Fitting a minibinder to a Nitrosomonas BRCT domain-containing protein

The chemical problem at this site was to cover a largely helical surface where glycines, aliphatic side chains and aromatic rings lay among histidines, lysines and carboxylates. A binder had to bury the greasy parts without stranding the polar ones. The target was a BRCT domain-containing protein from Nitrosomonas sp., and the binder a 66-residue helical miniprotein. All structures and changes in binding were computed, not measured.

Target sequence: MGYEGNDKAVLRSIENRKKTKHIQTLLGICSGIIADNEINEHEMRFLSAWLSEDKHKSVINNWPGNVIADRVRNILKDGIITAEEKTHLLETLKQITGNYFAETGSVQNEILGIDFSYTEVIFSGMHFCFTGEFIYGPRKKCNWIIEDLGGIPLDRITKKLDYLVVGNNTSPEWTHESYGNKIEQALEYRNKYTLPDIISEQQWIQAIKHLTMQNQS

Starting binder: SPEFRPDMTPEELFEYMREQVDDLEERGRFNAFVAGQLIYRVFRRHKGLDEAVFREIVEFIEERLQ

Predicted starting complex, target first:
Amino acid sequence: MGYEGNDKAVLRSIENRKKTKHIQTLLGICSGIIADNEINEHEMRFLSAWLSEDKHKSVINNWPGNVIADRVRNILKDGIITAEEKTHLLETLKQITGNYFAETGSVQNEILGIDFSYTEVIFSGMHFCFTGEFIYGPRKKCNWIIEDLGGIPLDRITKKLDYLVVGNNTSPEWTHESYGNKIEQALEYRNKYTLPDIISEQQWIQAIKHLTMQNQS
Amino acid sequence: SPEFRPDMTPEELFEYMREQVDDLEERGRFNAFVAGQLIYRVFRRHKGLDEAVFREIVEFIEERLQ
């Protein structure tokens, strides 16, 4: 059965999922490298070779693959590898594979194909927009907790936006859903203006829990 | 967990990797992140792996992803 009118959207969704899978595979490789808390030249050359494969070029065009690729290339470029360069790369890999992104990103990236940001979530004074379906609750509840924490909910993507939060119940075919427009706009803005950060519902909820635990006494 | 040996023959290594992926799929835990961990494990722990065999293993693991 042919759906010629939807072929482009389906193909875009498939390519986004492939991109997300390759980024997650990279994060898995990095997770292995940092497990013994060191990185050597052999491992850096492995990363460089893997990133140089044609099938992985979408990884090097997007965060965090672009950062990793650039740093590995620069370290290997002159044949002199300093301890400072190794330490800096190791810390970068640790941050990229940390709790918020690696754990939540692998589940949601597998389902959604979205490049979620690795970032600290700050509430007071920050503008939040929500898209997709949330386990946390209806939009009104999401807006209420943001306002309670000193944030400012927005109902659309603007240049003031600091965070787009994507609900965990969002369909794998998000490009066909109404909330896909917000995700695509946020990706364009982030690429153009550095903001908003695009975060998962789980990253958002974990940040709320950390803040409310600090206030319990 | 199944024991990895650094001196596995290519055939033994493919069987090891197939068993790892099959077990993870059965448990619903095989995904792109875990695939990357498996790829690195082979790279790090296998002694003197032939480049062509390594590429075949990477291709096998990545093709098992949907």

The starting design met the target mainly through its second and third helices. Each round was built on, and compared with, the best design so far, called the template. Mutations always refer to the binder, and target residues are identified as such.

1. Gly36→Glu + Ile39→Phe + Tyr40→His altered helix 2. Gly36 had grazed target Thr25, Gly28 and Ile29, Ile39 had rested on target Phe46, and Tyr40 had covered target Gly32, Ile33 and Glu43, hydrogen-bonding to the last. If I had to sum up the predicted binding, it would be much worse. No reliable pose emerged. Glutamate may have been too large for the glycine's space, though any of the three could have been responsible.

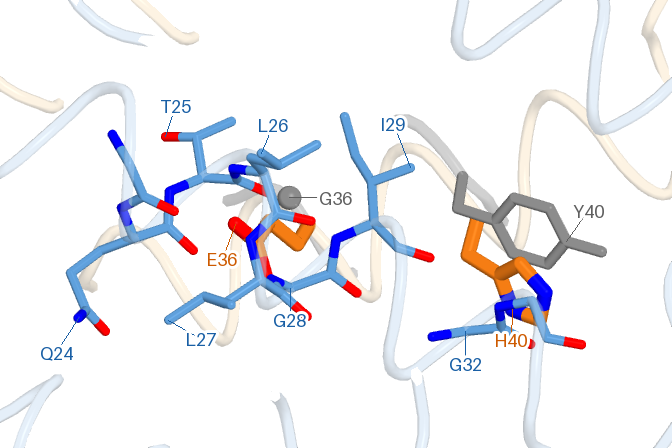
Tyr40→His and Gly36→Glu overlaid on the template's pose near target Thr25, Gly28, Ile29 and Ile33, with old side chains gray, new ones orange and target residues blue. Each close-up shows one of several predicted models, with close polar atoms joined by dashes; the text follows the consensus of the predictions, so the two can differ.

2. In Ala32→Met + Glu62→Tyr, the alanine had nestled against target Lys21 and Gln24, its backbone bonded to target Thr25. The glutamate had hydrogen-bonded to target Trp50 and His56 and paired with target Lys55. Computed against the template, the outcome was strongly negative for binding. The complex could not be placed with confidence. Crowding at 32 and loss of the carboxylate at 62 were both plausible causes.

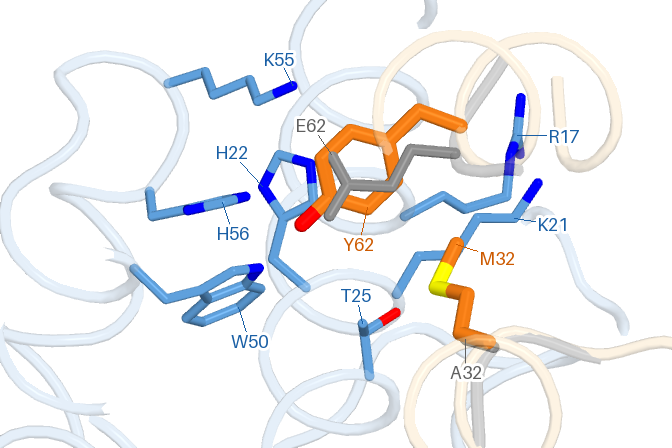
Glu62→Tyr and Ala32→Met overlaid on the template's pose, with target Lys21, Thr25, Trp50, Lys55 and His56.

3. Phe43→Gln + Glu59→Asp replaced a helix 2 ring lying against target His42, Glu43 and Phe46 and shortened a helix 3 acid paired with target Lys55. The predicted effect on binding was favorable, and this became the template. Gln43 still touched target Phe46 and hydrogen-bonded to target His42, while binder Ile39 gained contact with target Ile29. Asp59 kept the salt bridge despite sitting near target Glu53. An amide may have suited the partly polar patch better than a ring, although the mutations were not separated.

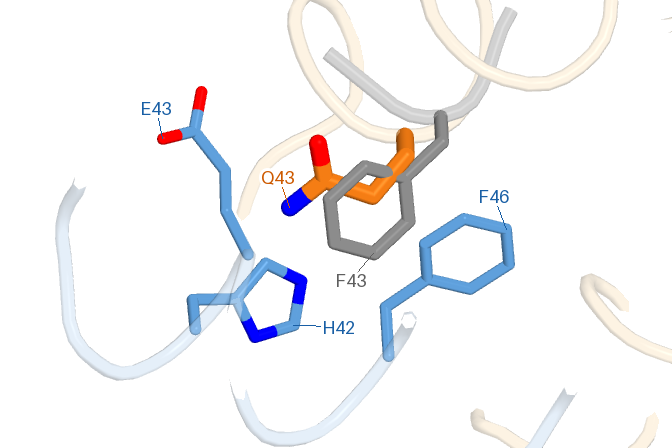
Phe43→Gln beside target His42, Glu43 and Phe46.

4. Phe33→Ile + Gly36→Ile put branched side chains on helix 2. Phe33 had spread over target Leu27, Gly28, Ser31 and Pro172, and Gly36 had skimmed the same target helix. According to the model, the pair likely diminished binding severely. No dependable pose was found. A glycine in the target leaves a flat patch that a ring can cover, and isoleucine probably did this poorly while adding unwanted bulk at 36.

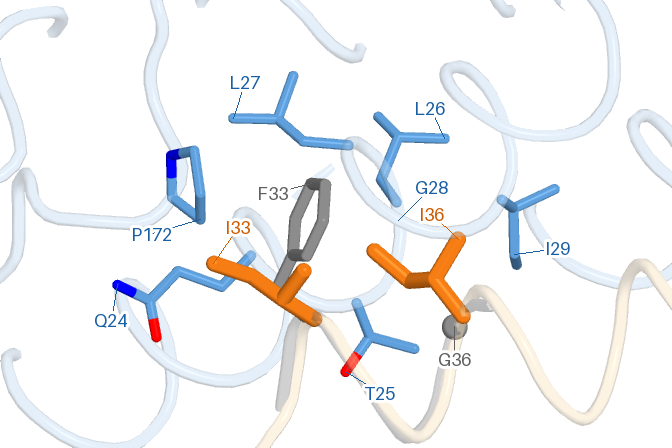
Phe33→Ile and Gly36→Ile overlaid on the template's pose near target Leu27, Gly28, Ile29 and Pro172.

5. Phe33→Ile + Gly36→Phe changed the same residues facing target Gly28, this time with a ring at 36. So mutated, the binder was expected to bind far less readily. Again there was no credible pose. Acidic, branched and aromatic replacements for Gly36 had now fared alike, suggesting that the helices passed too closely for a large side chain, though none was tested alone.

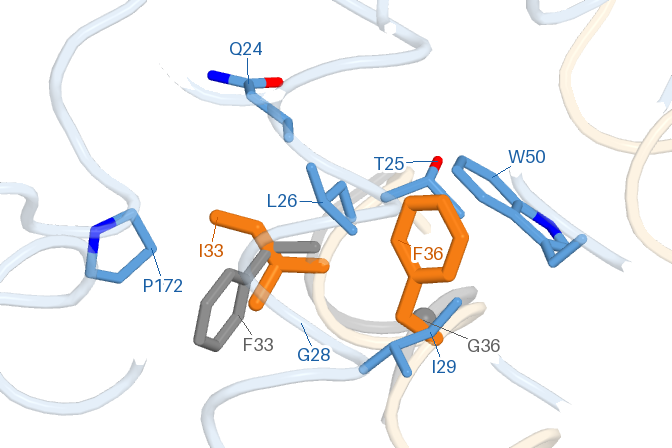
Phe33→Ile and Gly36→Phe overlaid on the template's pose near target Thr25, Gly28, Ile29 and Trp50.

6. Of the residues in Lys47→Ala + Phe54→Met + Glu56→Arg, only Phe54 had a steady partner, target Phe46. In a word, the prediction was better, and all three entered the template. Ala47, in the loop, settled against target His42 and made a backbone hydrogen bond to it. Met54 stayed on target Phe46, binder Arg55 came against target Glu53, and Arg56 found no lasting partner. The small alanine may have let the loop approach, and flexible methionine may have fitted the ring more comfortably.

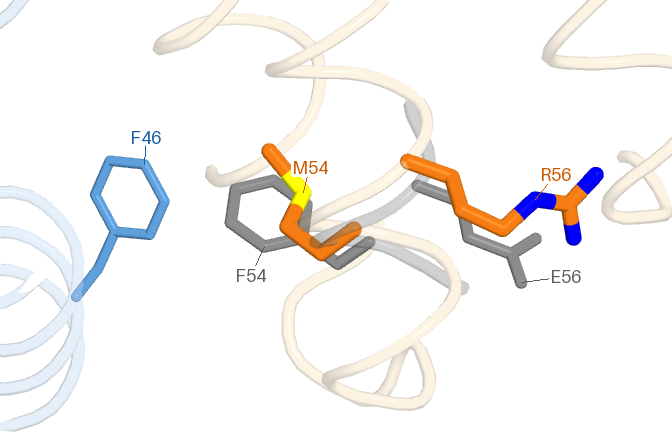
Phe54→Met and Glu56→Arg, shown with target Phe46.

7. Phe33→Leu + Ala47→Gly + Val58→Ala trimmed the ring on target Leu27, Gly28 and Ser31, the methyl on target His42, and a valine brushing target Trp50 and Lys55. The computed comparison with the template was heavily negative for binding. Leu33 no longer reached target Ser31, Gly47 kept only the backbone hydrogen bond, and Ala58 made no steady contact. New packing by binder Glu62 and Leu65 apparently could not repay the lost surface.

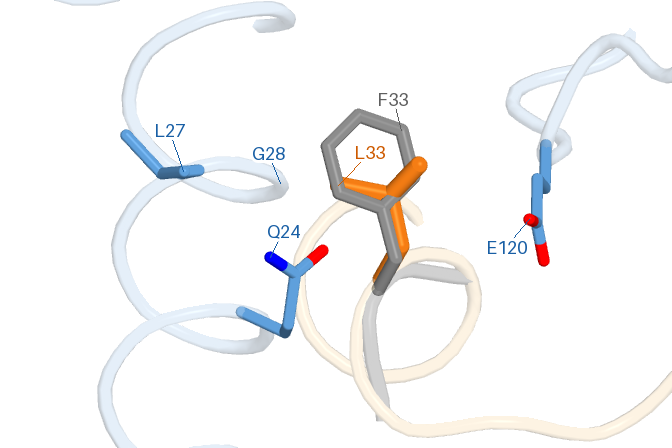
Phe33→Leu near target Gln24, Leu27 and Gly28, with the template overlaid on the new pose.

8. Met54→Phe + Arg56→Glu + Glu63→Ser restored two starting residues and removed an acid from helix 3. Only Met54 had been in steady contact, with target Phe46. The modelled effect on binding was detrimental. Phe54 touched the same ring and the others stayed unengaged, so the contacts did not explain the drop. It hinted that Met54 or Arg56 had mattered in round 6, but Ser63 clouded that reading.

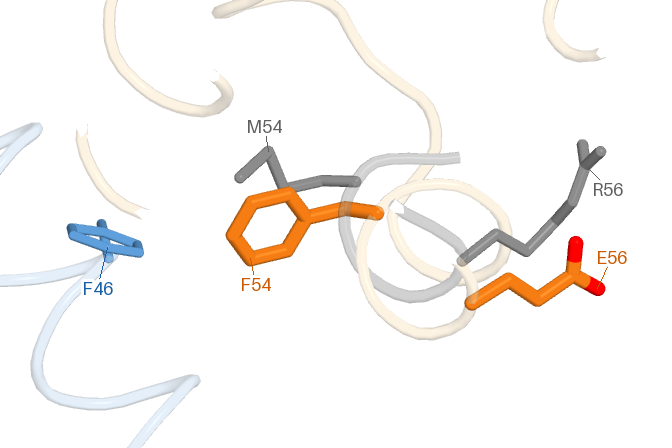
Met54→Phe and Arg56→Glu, shown with target Phe46.

9. Phe33→Tyr + Gln43→Thr added a hydroxyl to the ring over target Leu27, Gly28 and Ser31 and replaced the amide that met target His42 and Phe46. The model suggested that binding was likely much diminished. Tyr33 hydrogen-bonded to target Ser31, and Thr43 to target His42 through the backbone, but the pose shifted and binder Arg55 lost its packing on target Glu53. The new hydrogen bonds may have cost a less favorable overall fit.

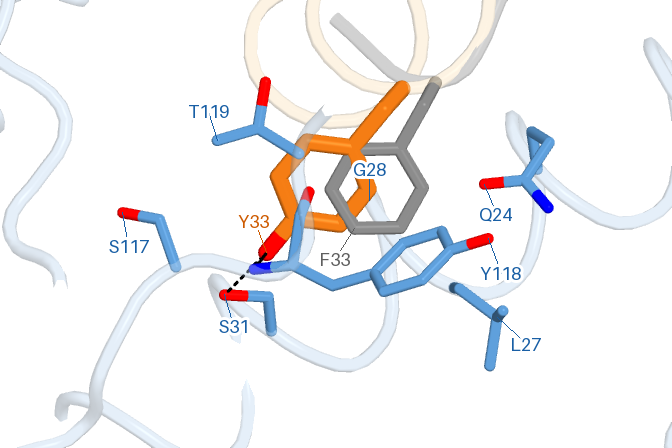
Phe33→Tyr near target Leu27, Gly28, Ser31 and Tyr118, with the template overlaid on the new pose.

10. Tyr40→Leu + Leu65→Lys exchanged the tyrosine spanning target Gly32, Ile33 and Glu43 and a tail leucine that just reached target Lys21 and Thr25. This binder was predicted to bind less readily. Leu40 kept target Gly32 and Ile33 but lost target Glu43, and the grip of binder Gln43 and Ala47 on target His42 loosened. Lys65 gained hydrogen bonds to target Lys21, His22 and Thr25, yet these seemed not to replace a residue that both packed and donated a hydrogen bond.

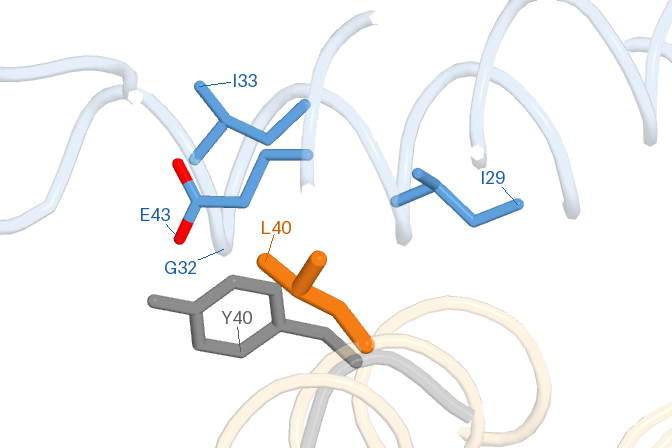
Tyr40→Leu among target Ile29, Gly32, Ile33 and Glu43, with the template overlaid on the new pose.

11. Phe33→Arg + Asp59→Gly replaced the ring on target Leu27, Gly28 and Ser31 and the acid paired with target Lys55. My summary of the prediction would be far worse. No convincing pose remained. Burying a charge on that uncharged patch was probably costly, and glycine both removed a salt bridge and may have loosened helix 3.

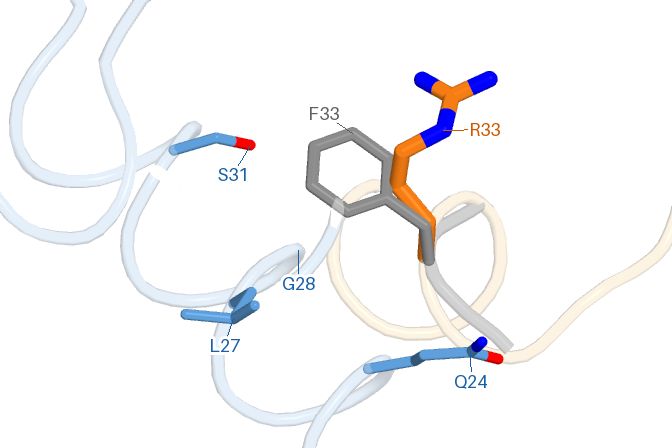
Phe33→Arg overlaid on the template's pose near target Gln24, Leu27, Gly28 and Ser31.

12. Gln37→Arg + Arg55→Trp + Glu62→Met involved a glutamine on target Gly28, an arginine paired with target Glu53, and the glutamate bonded to target Trp50, Lys55 and His56. Set against the template, computed binding fell sharply. In a shifted pose, Arg37 reached target Ser31, Trp55 spread over target Phe46, Ala49, Trp50 and Glu53, and Met62 lay on target His22 and Thr25. The added packing apparently did not make up for the lost charge pairing and hydrogen bonds.

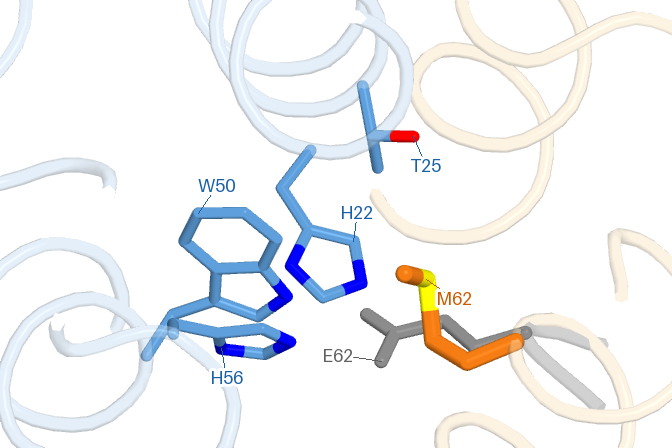
Glu62→Met near target His22, Thr25, Trp50 and His56, with the template overlaid on the new pose.

13. Phe33→Trp + Met54→Gln enlarged the ring over target Leu27, Gly28 and Ser31 and put an amide in place of the methionine on target Phe46. The expected effect on binding was highly detrimental. Both new residues kept the old partners, so the contacts explained little, although binder Arg55 again lost its packing on target Glu53. The indole may have fitted awkwardly, or the amide may have been too polar there.

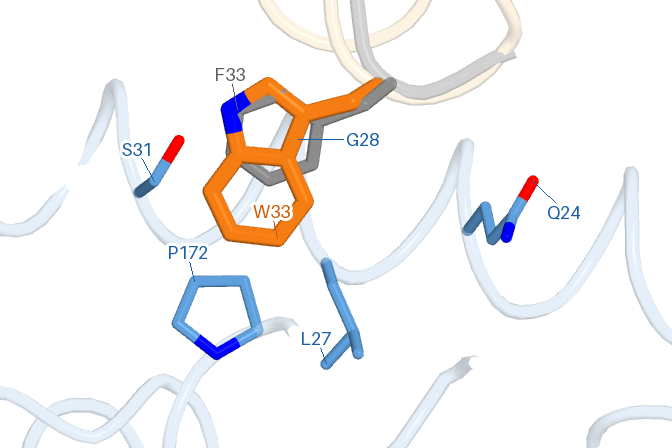
Phe33→Trp near target Leu27, Gly28, Ser31 and Pro172.

14. Arg55→Lys + Leu65→Pro changed the base resting on target Glu53 and the tail residue that skirted target Lys21 and Thr25. Going by the model, the pair likely enhanced binding, and it became the template. Binder Lys55 kept the salt bridge, while Pro65 made no steady contact. Binder Glu62 now packed against target Thr25, Trp50 and His56, though binder Ala32 left target Gln24. Proline may have reshaped the end of helix 3 and seated Glu62 better, but its share could not be isolated.

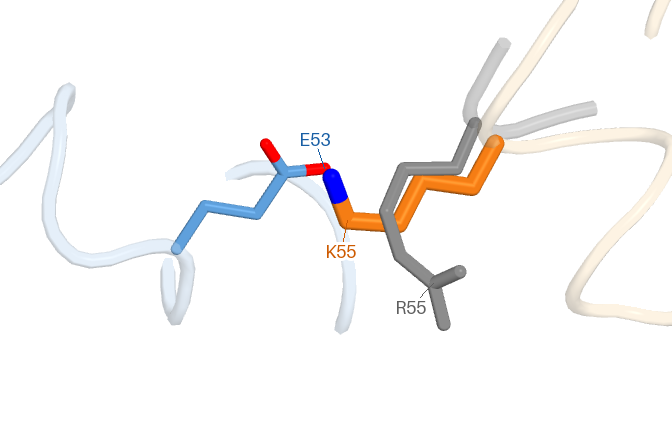
Arg55→Lys beside target Glu53.

15. Met17→Leu + Phe60→Asp concerned residues in helices 1 and 3 with no steady target contact. The resulting binder was modelled as binding much less readily. Neither new residue engaged the target, but the pose moved, binder Ile39 left target Ile29 and Phe46, and binder Ala32 lost its backbone bond to target Thr25. Phe60 may have supported the binder's own fold, a job for which aspartate is poorly suited.

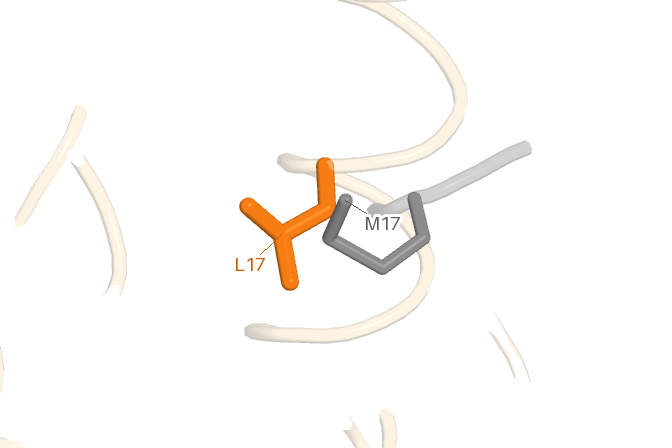
Met17→Leu, with no target residue near enough to be drawn.

16. In Leu49→Arg + Phe60→Asp + Gln66→Asn, only the terminal glutamine had held the target, packing against and hydrogen-bonding to its Lys21. Put briefly, predicted binding was much worse. The pose shifted, Asn66 hardly reached target Lys21, and Arg49 only grazed target Asn40, His42 and Glu43. Binder Ala47 left target His42, and a salt bridge that binder Glu63 had by then formed with target Lys55 disappeared. Asp60, shared with round 15, was again a suspect.

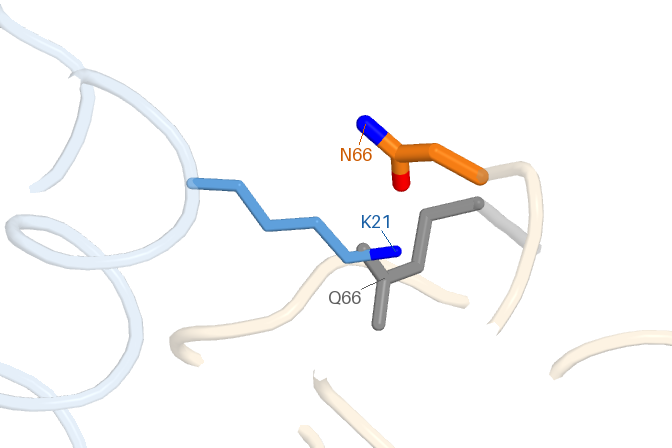
Gln66→Asn beside target Lys21.

17. Ala35→Arg + Leu49→Arg put charges at two positions without steady target partners. Relative to the template, the computed outcome was strongly negative. Arg35 leaned on target Thr25 and Arg49 stayed unengaged. In helix 3, Met54 left target Phe46, Glu63 lost target Lys55, and Glu62 moved off target Thr25 and came near the like-charged target Glu53. The arginines may have displaced that helix indirectly.

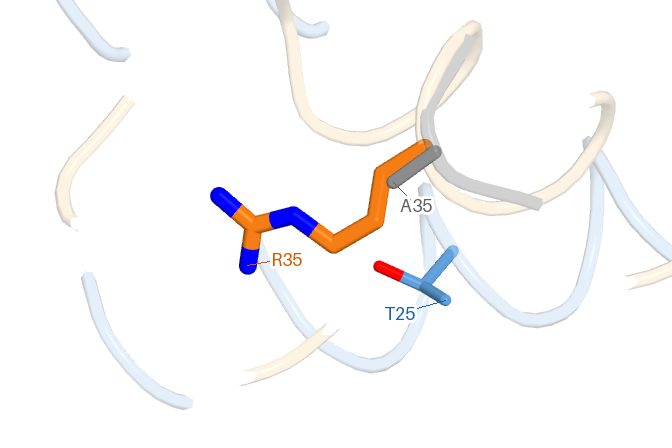
Ala35→Arg beside target Thr25, with the template overlaid on the new pose.

18. Gln37→Ala + Lys55→Tyr + Asp59→Glu changed the residues on target Gly28, Glu53 and Lys55, respectively. The predicted effect on binding was severely detrimental. No trustworthy pose was obtained. Glu59 had been compatible with the starting pose, so lost packing at 37 or lost positive charge at 55 seemed likelier causes.

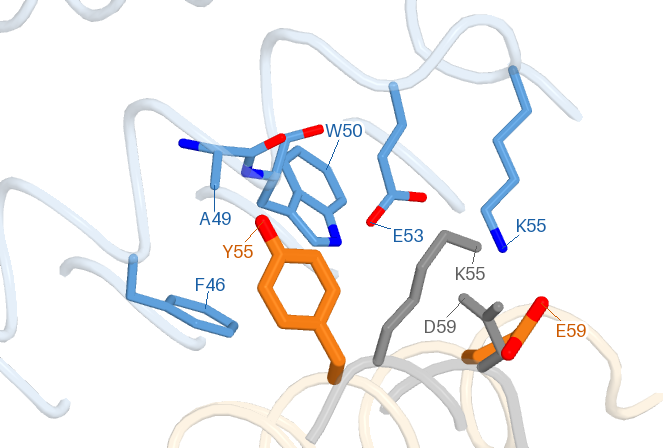
Lys55→Tyr and Asp59→Glu near target Phe46, Trp50, Glu53 and Lys55.

The best design overall came from round 14 and carried Phe43→Gln + Lys47→Ala + Phe54→Met + Arg55→Lys + Glu56→Arg + Glu59→Asp + Leu65→Pro. It was predicted to bind far better than the start, with a confidently modelled interface.

Final binder: SPEFRPDMTPEELFEYMREQVDDLEERGRFNAFVAGQLIYRVQRRHAGLDEAVMKRIVDFIEERPQ

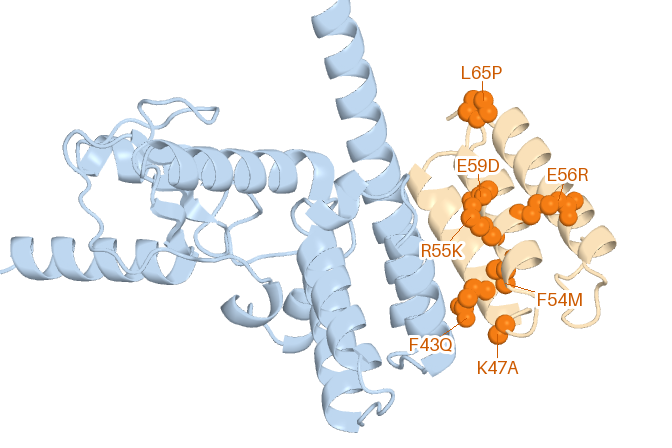
The whole final complex, with the target pale blue, the binder pale orange and side chains that differ from the start as orange spheres.

Since mutations always came in groups, the preferences at single positions remained inferences. On helix 2, the predictions favored small residues at 32 and 36, phenylalanine at 33 over target Leu27, Gly28 and Ser31, and Gln37 on target Gly28. They also favored Ile39 between target Ile29 and Phe46, and Tyr40 to cover target Gly32 and Ile33 while hydrogen-bonding to target Glu43. Around target His42 and Phe46, they preferred modest or flexible side chains: Gln43, Ala47, Met54 and Val58.

Along helix 3, the predictions favored complementary charge, with a base at 55 for target Glu53 and acids at 59, 62 and 63 for target Lys55. Glu62 also hydrogen-bonded to target His22, Trp50 and His56, and beyond Pro65, Gln66 held target Lys21. The changes to avoid, as modelled, were bulk at 36, any of the tested substitutes for Phe33, aromatic or greasy replacements for the charges at 55 and 62, and new charges at 35, 49 or 60, even though those positions had no steady contact with the target.